Antibody Fv designs against a bacterial XRE family transcriptional regulator

Target sequence: MMETVSFNDFKKEALNDPEVRKEYETLKPDYELRKRLIELRLQAGLTQEELAKRLHTQKSNISRIENVNTKNSPRLSTIEDYARAVGYNIKIDFIPTS

Starting design, numbered sequentially along each chain: VH: QVQLQESGPGLVKPSETLSLTCTVSGFEVDDLAIHWVRQAPGKGLEWLGVIFAFGSTYYNTPFTSRLTISVDTSKNQFSLKLSSVTAADTAVYYCARLTIGGENHWGQGTLVTVSS VL: EIVLTQSPDFQSVTPKEKVTITCRASQSVGNRLHWYQQKPDQSPKLLIKHASELVSGIPSRFSGSGSGTDFTLTINSLEAEDAATYYCQQFSGFIVTFGQGTKLEIK

Backbone model:
Amino acid sequence: MMETVSFNDFKKEALNDPEVRKEYETLKPDYELRKRLIELRLQAGLTQEELAKRLHTQKSNISRIENVNTKNSPRLSTIEDYARAVGYNIKIDFIPTS
Amino acid sequence: QVQLQESGPGLVKPSETLSLTCTVSGFEVDDLAIHWVRQAPGKGLEWLGVIFAFGSTYYNTPFTSRLTISVDTSKNQFSLKLSSVTAADTAVYYCARLTIGGENHWGQGTLVTVSS
Amino acid sequence: EIVLTQSPDFQSVTPKEKVTITCRASQSVGNRLHWYQQKPDQSPKLLIKHASELVSGIPSRFSGSGSGTDFTLTINSLEAEDAATYYCQQFSGFIVTFGQGTKLEIK
């Protein structure tokens, strides 16, 4: 399986089209989660290093959590810790399949 | 030393599109979010929206049908387009870096007048 | 859709007096509220962050208090240079809202 599909290139070029963006976001919830985490950190005004200090971890661990090209999803507890460190709690909704 | 500078035409005709550019320096573009704020003469500050350098945008609700904010990371430029303008869109337009943590950098502002 | 309502809209004040400006949020914003000063033909300048934290370089006569929905900016001994318009501002997720402003003039 080709693990090197460049989601960053796809993201930057294709996501200007609202219909393509909607389809991509529907098919890759992990991508949207990581994007939202980055946005929350940036809105908080924190660098990866500063967030790592709050979480008592290394900058490289924050970089891994934020990497939209990774094949593995972070654990829910990792997401919860990240969110709390930037001032948020997680809310999970479930949507019926059509 | 973060610097932001707005640019664009000072006069726009009614019903046309207002187009502005914000040039940013002294900051890594990938870690950047830029807010747009306007102020009509003698009036208060009105937030328009924010864009992240990777392209995500969030708009103030009244502007969602007319406003487009975009970024060109190769030029360190953020852009605002507001369509179908009227005299009510006459204002000083600012780009700014605003964070909850208190980072606060504003451009000098540029006046845009909507007039026949 | 959080609305910030400031009071008063306008106040004419004598130097050395204490000035109080209030900001009420339609929903709780915790401490995610900033105060700005804006003089004519200038960009807004941050005075207070997180409701009560004085920004470095801002005179100690400025202070902020409050949390949740009710916030206050205080100028303890007004100087002539403090004549300006003051705004509160909040973050709600990625959405920003400003109060309508309070204009202070020197009598």

None of these binders has been made or assayed, so every structure and binding effect here is a computed prediction.

1. What does heavy-chain L98F do? In the starting design, which serves as the first reference, this CDR-H3 leucine has no lasting contact with the target. Result: predicted binding is about the same, and the mutation is not kept. F98 makes no lasting contact either, but the pose shifts. Light-chain R32 now hydrogen-bonds to the backbone of target G87, and the backbone of light-chain S92 to target Y88, without any evident net benefit.

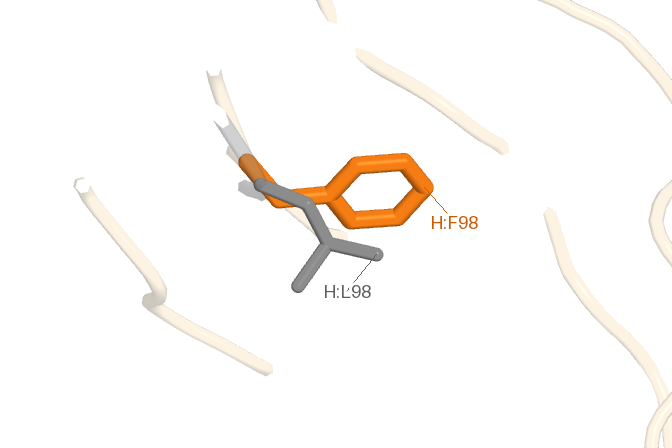
Heavy-chain L98F, with the old side chain gray and the new one orange; target residues, blue in these close-ups, are too distant to appear here. Throughout, dashed lines are the polar contacts of just the one model drawn; some don't hold up in repeat predictions, and the text doesn't count them.

2. What happens when heavy-chain F52T and Y58F are combined with light-chain F94L? In CDR-H2, F52 rests against target E39 and L42, while Y58 both touches and hydrogen-bonds to E39. F94, in CDR-L3, lies across target R36, E39, L40 and Q43. Result: a predicted loss, with no reliably modelled pose. Two aromatic rings and a hydrogen-bonding hydroxyl disappear from around E39, which probably loosens the fit, though no single mutation can be blamed.

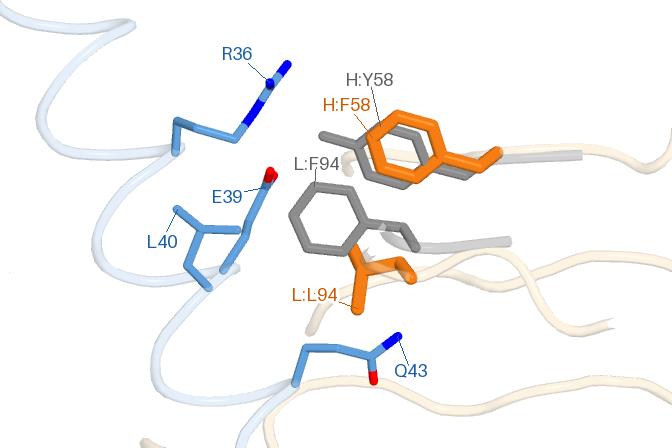
Light-chain F94L and heavy-chain Y58F, overlaid on the reference pose beside target R36, E39, L40 and Q43.

3. How does heavy-chain F52G fare? It removes the whole side chain that sits against target E39 and L42. Result: this design is expected to be a weaker binder than the reference, and its placement is uncertain. The ring likely covers L42 and the nonpolar stem of E39, surfaces that glycine would leave exposed.

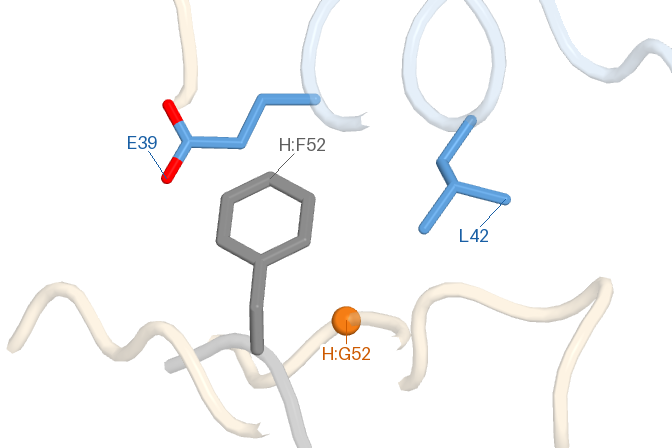
Heavy-chain F52G with target E39 and L42.

4. What is the effect of heavy-chain T99K? This CDR-H3 threonine nestles against G45 in a target loop. Result: predicted binding falls, and the lysine's contacts cannot be assigned. Because glycine lets a partner come very close to the backbone, a compact threonine may fit here where a long, charged side chain does not.

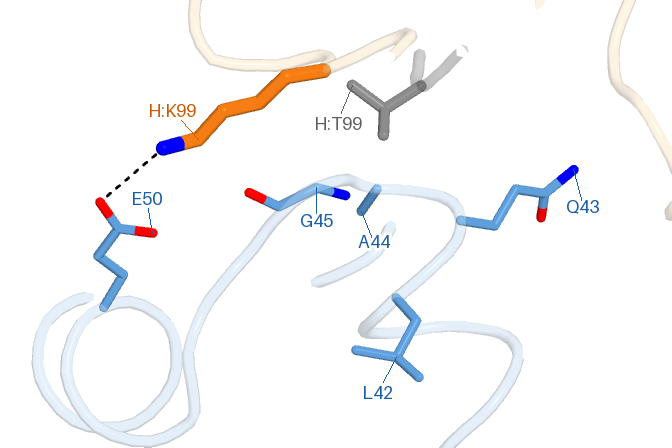
Heavy-chain T99K near target L42, Q43, A44, G45 and E50.

5. What follows from heavy-chain D31L? The aspartate, in CDR-H1, only grazes target R41 and L42. Result: a predicted loss, and the complex has no dependable pose. Such light contact does not explain the outcome. One possibility is that leucine gives up a longer-range attraction between the negative aspartate and the positive R41.

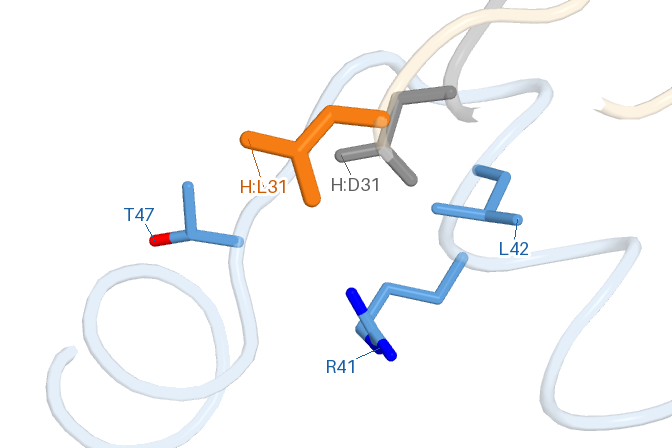
Heavy-chain D31L beside target R41, L42 and T47.

6. How do heavy-chain F52N and F54I behave together with light-chain F94V? F54, in CDR-H2, leans on target K35, I38 and E39. Along the same helix, F52 meets E39 and L42, and F94 meets R36, E39, L40 and Q43. Result: a weaker binder is expected, with no clear picture of how it docks. Replacing three broad rings with smaller side chains plausibly reduces coverage of the helix, but their separate effects are unknown.

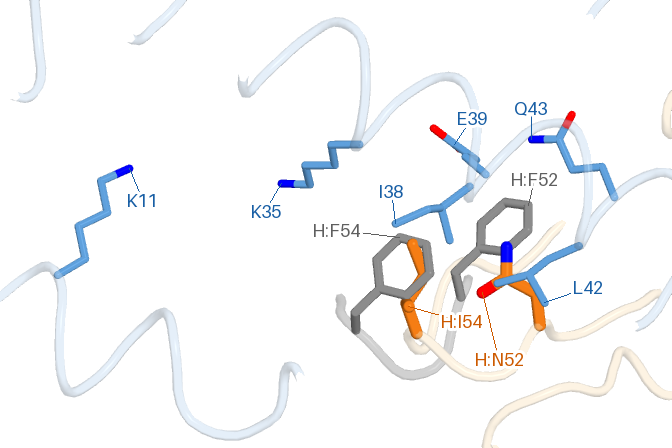
Heavy-chain F54I and F52N with target K35, I38, E39 and L42 among the residues drawn.

7. What does heavy-chain Y58S change? The tyrosine lays its ring against target E39 and hydrogen-bonds to it. Result: a large predicted loss, leaving the pose unresolved. Serine also has a hydroxyl, but it is probably too short to reach the glutamate, and it offers no ring to lie against it.

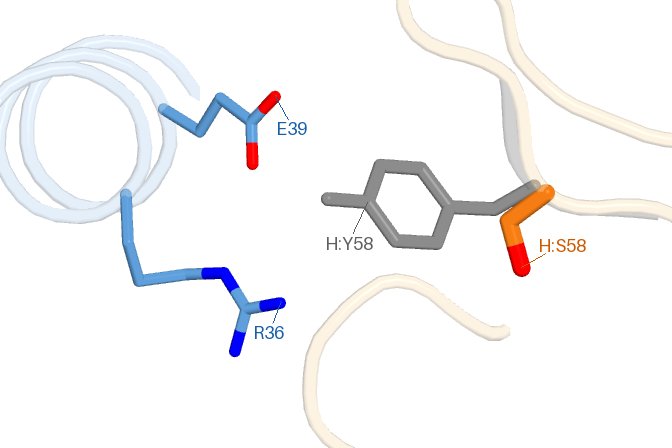
Heavy-chain Y58S, superimposed on the reference pose with target R36 and E39.

8. What comes of heavy-chain F54Y, Y58K and T99D together? In the reference, F54 contacts target K35, I38 and E39, Y58 bonds to E39, and T99 touches G45. Result: this is expected to be a much weaker binder, and no trustworthy contacts emerge. Lysine could in principle pair with E39, but any such attraction appears insufficient to offset the combined changes. The design does not show which mutation costs most.

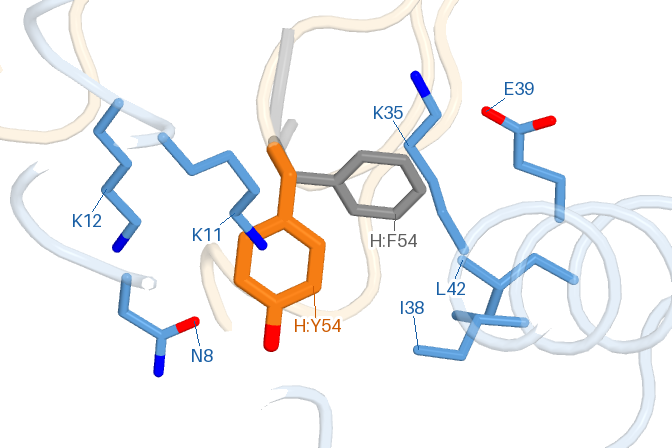
Heavy-chain F54Y placed on the reference pose, with nearby target residues including K35, I38, E39 and L42.

9. How does the binder respond to heavy-chain G55E? This CDR-H2 glycine makes no consistent contact with the target. Result: the predicted loss is large, and the binding geometry is uncertain. No lost contact accounts for it. G55 lies between heavy-chain F54 and S56, the latter hydrogen-bonded to target K35 and E39, so a long acidic side chain may disturb the turn that positions them.

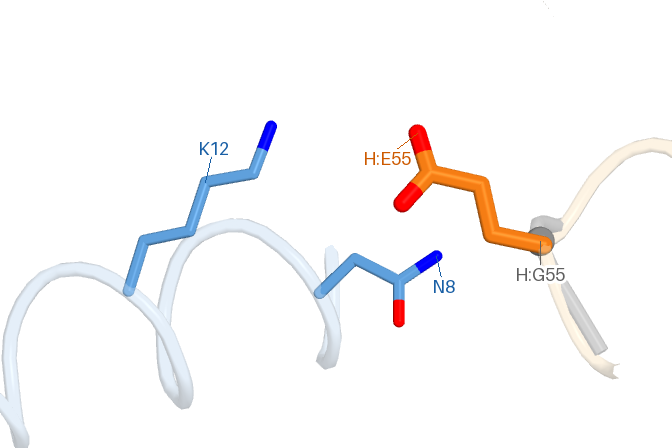
Heavy-chain G55E with target N8 and K12.

10. What about heavy-chain Y58D? Aspartate takes the place of the tyrosine that touches and hydrogen-bonds to target E39. Result: a predicted loss, with no settled pose. Like serine, aspartate lacks the ring and reach of tyrosine, which is the likely common cause. Its negative charge is also a poor match for a glutamate.

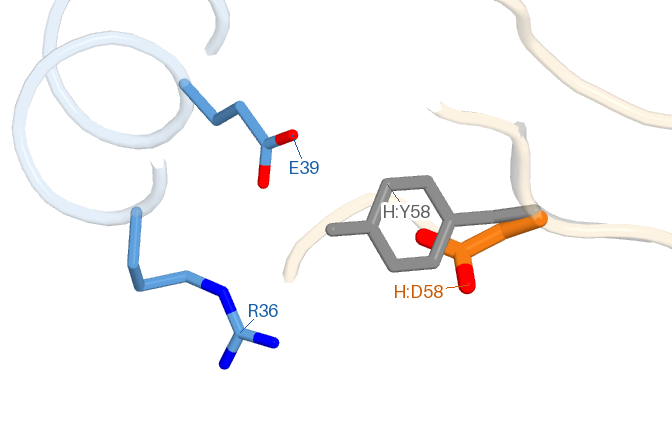
Heavy-chain Y58D, overlaid on the reference pose near target R36 and E39.

11. What do heavy-chain G55A and I100N do alongside light-chain F94T? G55 has no regular target partner, I100 in CDR-H3 rests on target Q43 and shares a backbone hydrogen bond with it, and F94 covers target R36, E39, L40 and Q43. Result: predicted binding is essentially level, so the reference stands. A55 still has no regular partner, N100 keeps only the backbone bond, and T94 trades the ring's packing for a hydrogen bond to R36. Target Q43 loses its bond to the light-chain G93 backbone but gains bonds to heavy-chain H35 and the heavy-chain L98 backbone, while light-chain R32 bonds to the backbone of target G87. The new polar contacts may offset the lost packing.

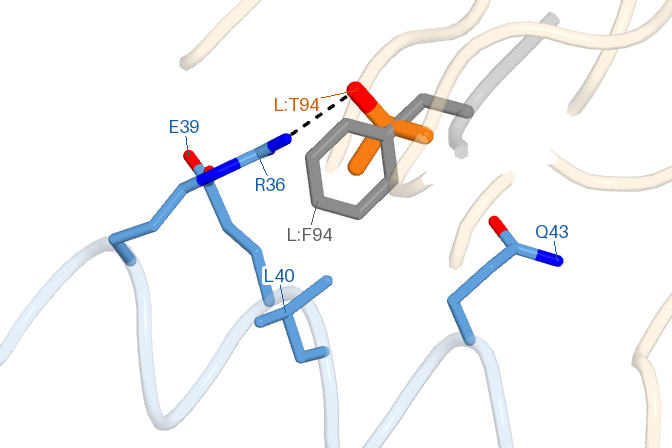
Light-chain F94T with target R36, E39, L40 and Q43.

12. How does heavy-chain F52A compare with the reference? A methyl group is all that remains of the side chain lying on target E39 and L42. Result: a much weaker binder is expected, and it cannot be placed reliably. Being nonpolar is apparently not enough here; as with glycine, the missing bulk probably matters.

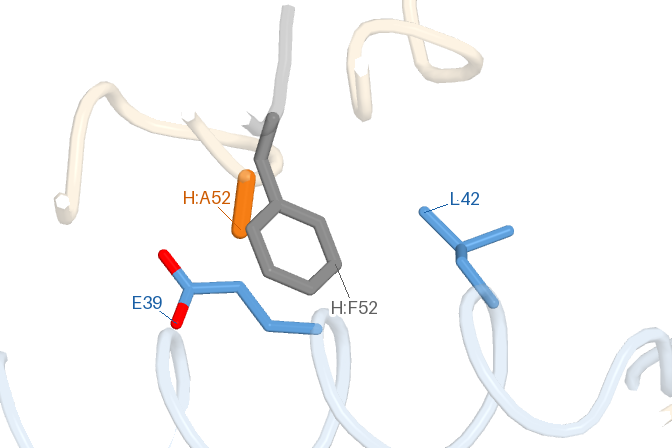
Heavy-chain F52A next to target E39 and L42.

13. What does heavy-chain F52K bring? A long, positive side chain replaces the ring next to target E39 and L42. Result: a large predicted loss, with a pose too uncertain to show any salt bridge to E39. Taken with glycine and alanine, lysine suggests that this site favors a broad hydrophobic surface, which length and opposite charge do not replace.

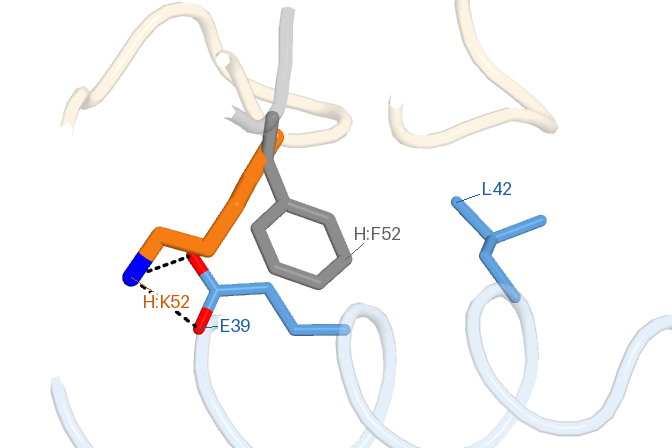
Heavy-chain F52K alongside target E39 and L42.

14. What happens with heavy-chain H35N? In the reference, this CDR-H1 histidine has no lasting contact with the target. Result: a predicted gain, and the design becomes the reference. N35 has no lasting contact either, so the contacts do not explain the gain. A smaller polar residue might let the neighboring loops settle more favorably.

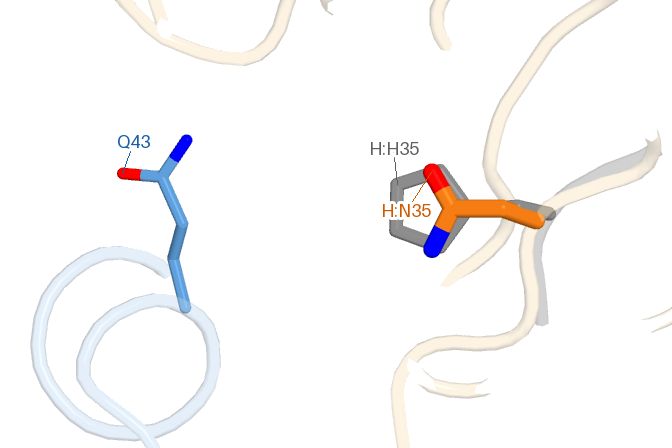
Heavy-chain H35N with target Q43.

15. What is the effect of adding heavy-chain G101F? This CDR-H3 glycine forms a backbone-to-backbone hydrogen bond with target A44. Result: the design is expected to be a stronger binder, and G101F joins H35N in the reference. F101 preserves the bond and sets its ring against target A44, R54 and V86, while light-chain R32 gains a hydrogen bond to the backbone of target G87. The ring probably helps by burying nonpolar surface that glycine leaves uncovered.

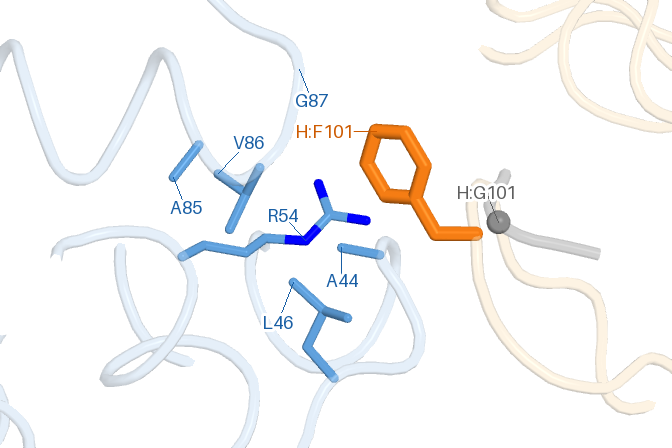
Heavy-chain G101F among target A44, L46, R54, A85, V86 and G87.

16. How does heavy-chain L32M fare with light-chain R32L and G93D? Heavy-chain L32, in CDR-H1, just brushes target L42. Light-chain R32, in CDR-L1, hydrogen-bonds to the backbone of target G87, and G93, in CDR-L3, bonds through its own backbone to target Q43. Result: a predicted gain, and all three mutations are kept. Heavy-chain M32 still only brushes L42. Light-chain L32 now lies against target Y88, which D93 skims; both earlier hydrogen bonds are gone, and light-chain F94 no longer rests on Q43. Hydrophobic contact with the tyrosine ring may outweigh those losses, but no design separates the three mutations.

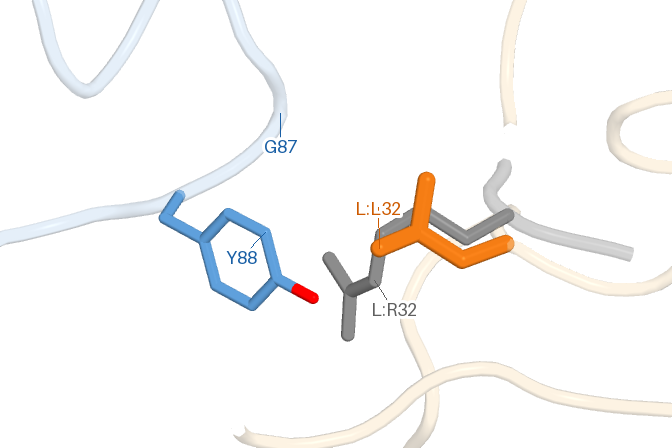
Light-chain R32L with target G87 and Y88.

Design 16 is the best overall, carrying heavy-chain L32M, H35N and G101F and light-chain R32L and G93D. It is expected to be a much stronger binder than the starting design, and its interface is modelled with moderate confidence.

Final sequence: VH: QVQLQESGPGLVKPSETLSLTCTVSGFEVDDMAINWVRQAPGKGLEWLGVIFAFGSTYYNTPFTSRLTISVDTSKNQFSLKLSSVTAADTAVYYCARLTIFGENHWGQGTLVTVSS VL: EIVLTQSPDFQSVTPKEKVTITCRASQSVGNLLHWYQQKPDQSPKLLIKHASELVSGIPSRFSGSGSGTDFTLTINSLEAEDAATYYCQQFSDFIVTFGQGTKLEIK

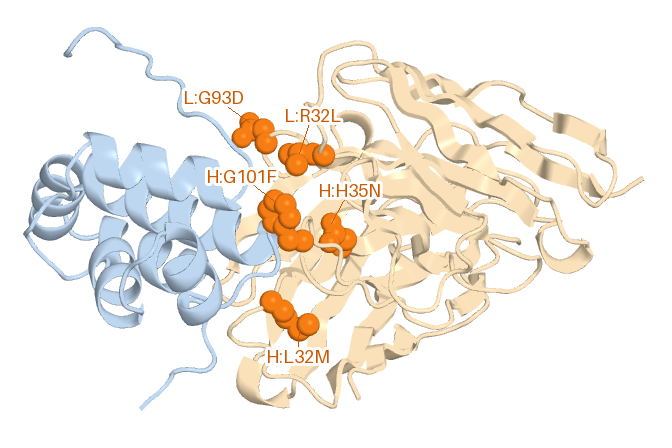
The whole final complex, with the target pale blue, the binder pale orange and the side chains that differ from the start as orange spheres.

What does this target want from a binder? The predictions favor aromatic cover and hydrogen bonds along the target helix around E39. That means phenylalanine at heavy-chain 52 and tyrosine at 58, supported by heavy-chain F54 and S56 and light-chain F94. These last three are never varied alone, and threonine at light-chain 94 is tolerated in one combination.

Where the helix ends, the predictions favor a compact heavy-chain T99 against target G45, backbone hydrogen bonds from heavy-chain residues 100 to 102 to target Q43 and A44, and a ring at heavy-chain 101, which in the final model reaches target A44, L46, R54, V86 and G87. They also favor asparagine at heavy-chain 35, for unclear reasons, and the combination that places light-chain L32 against target Y88.

They disfavor tiny or positively charged residues at heavy-chain 52, short polar ones at 58, lysine at 99, glutamate at 55 and leucine at 31. The last two suggest that even positions with little direct contact deserve care.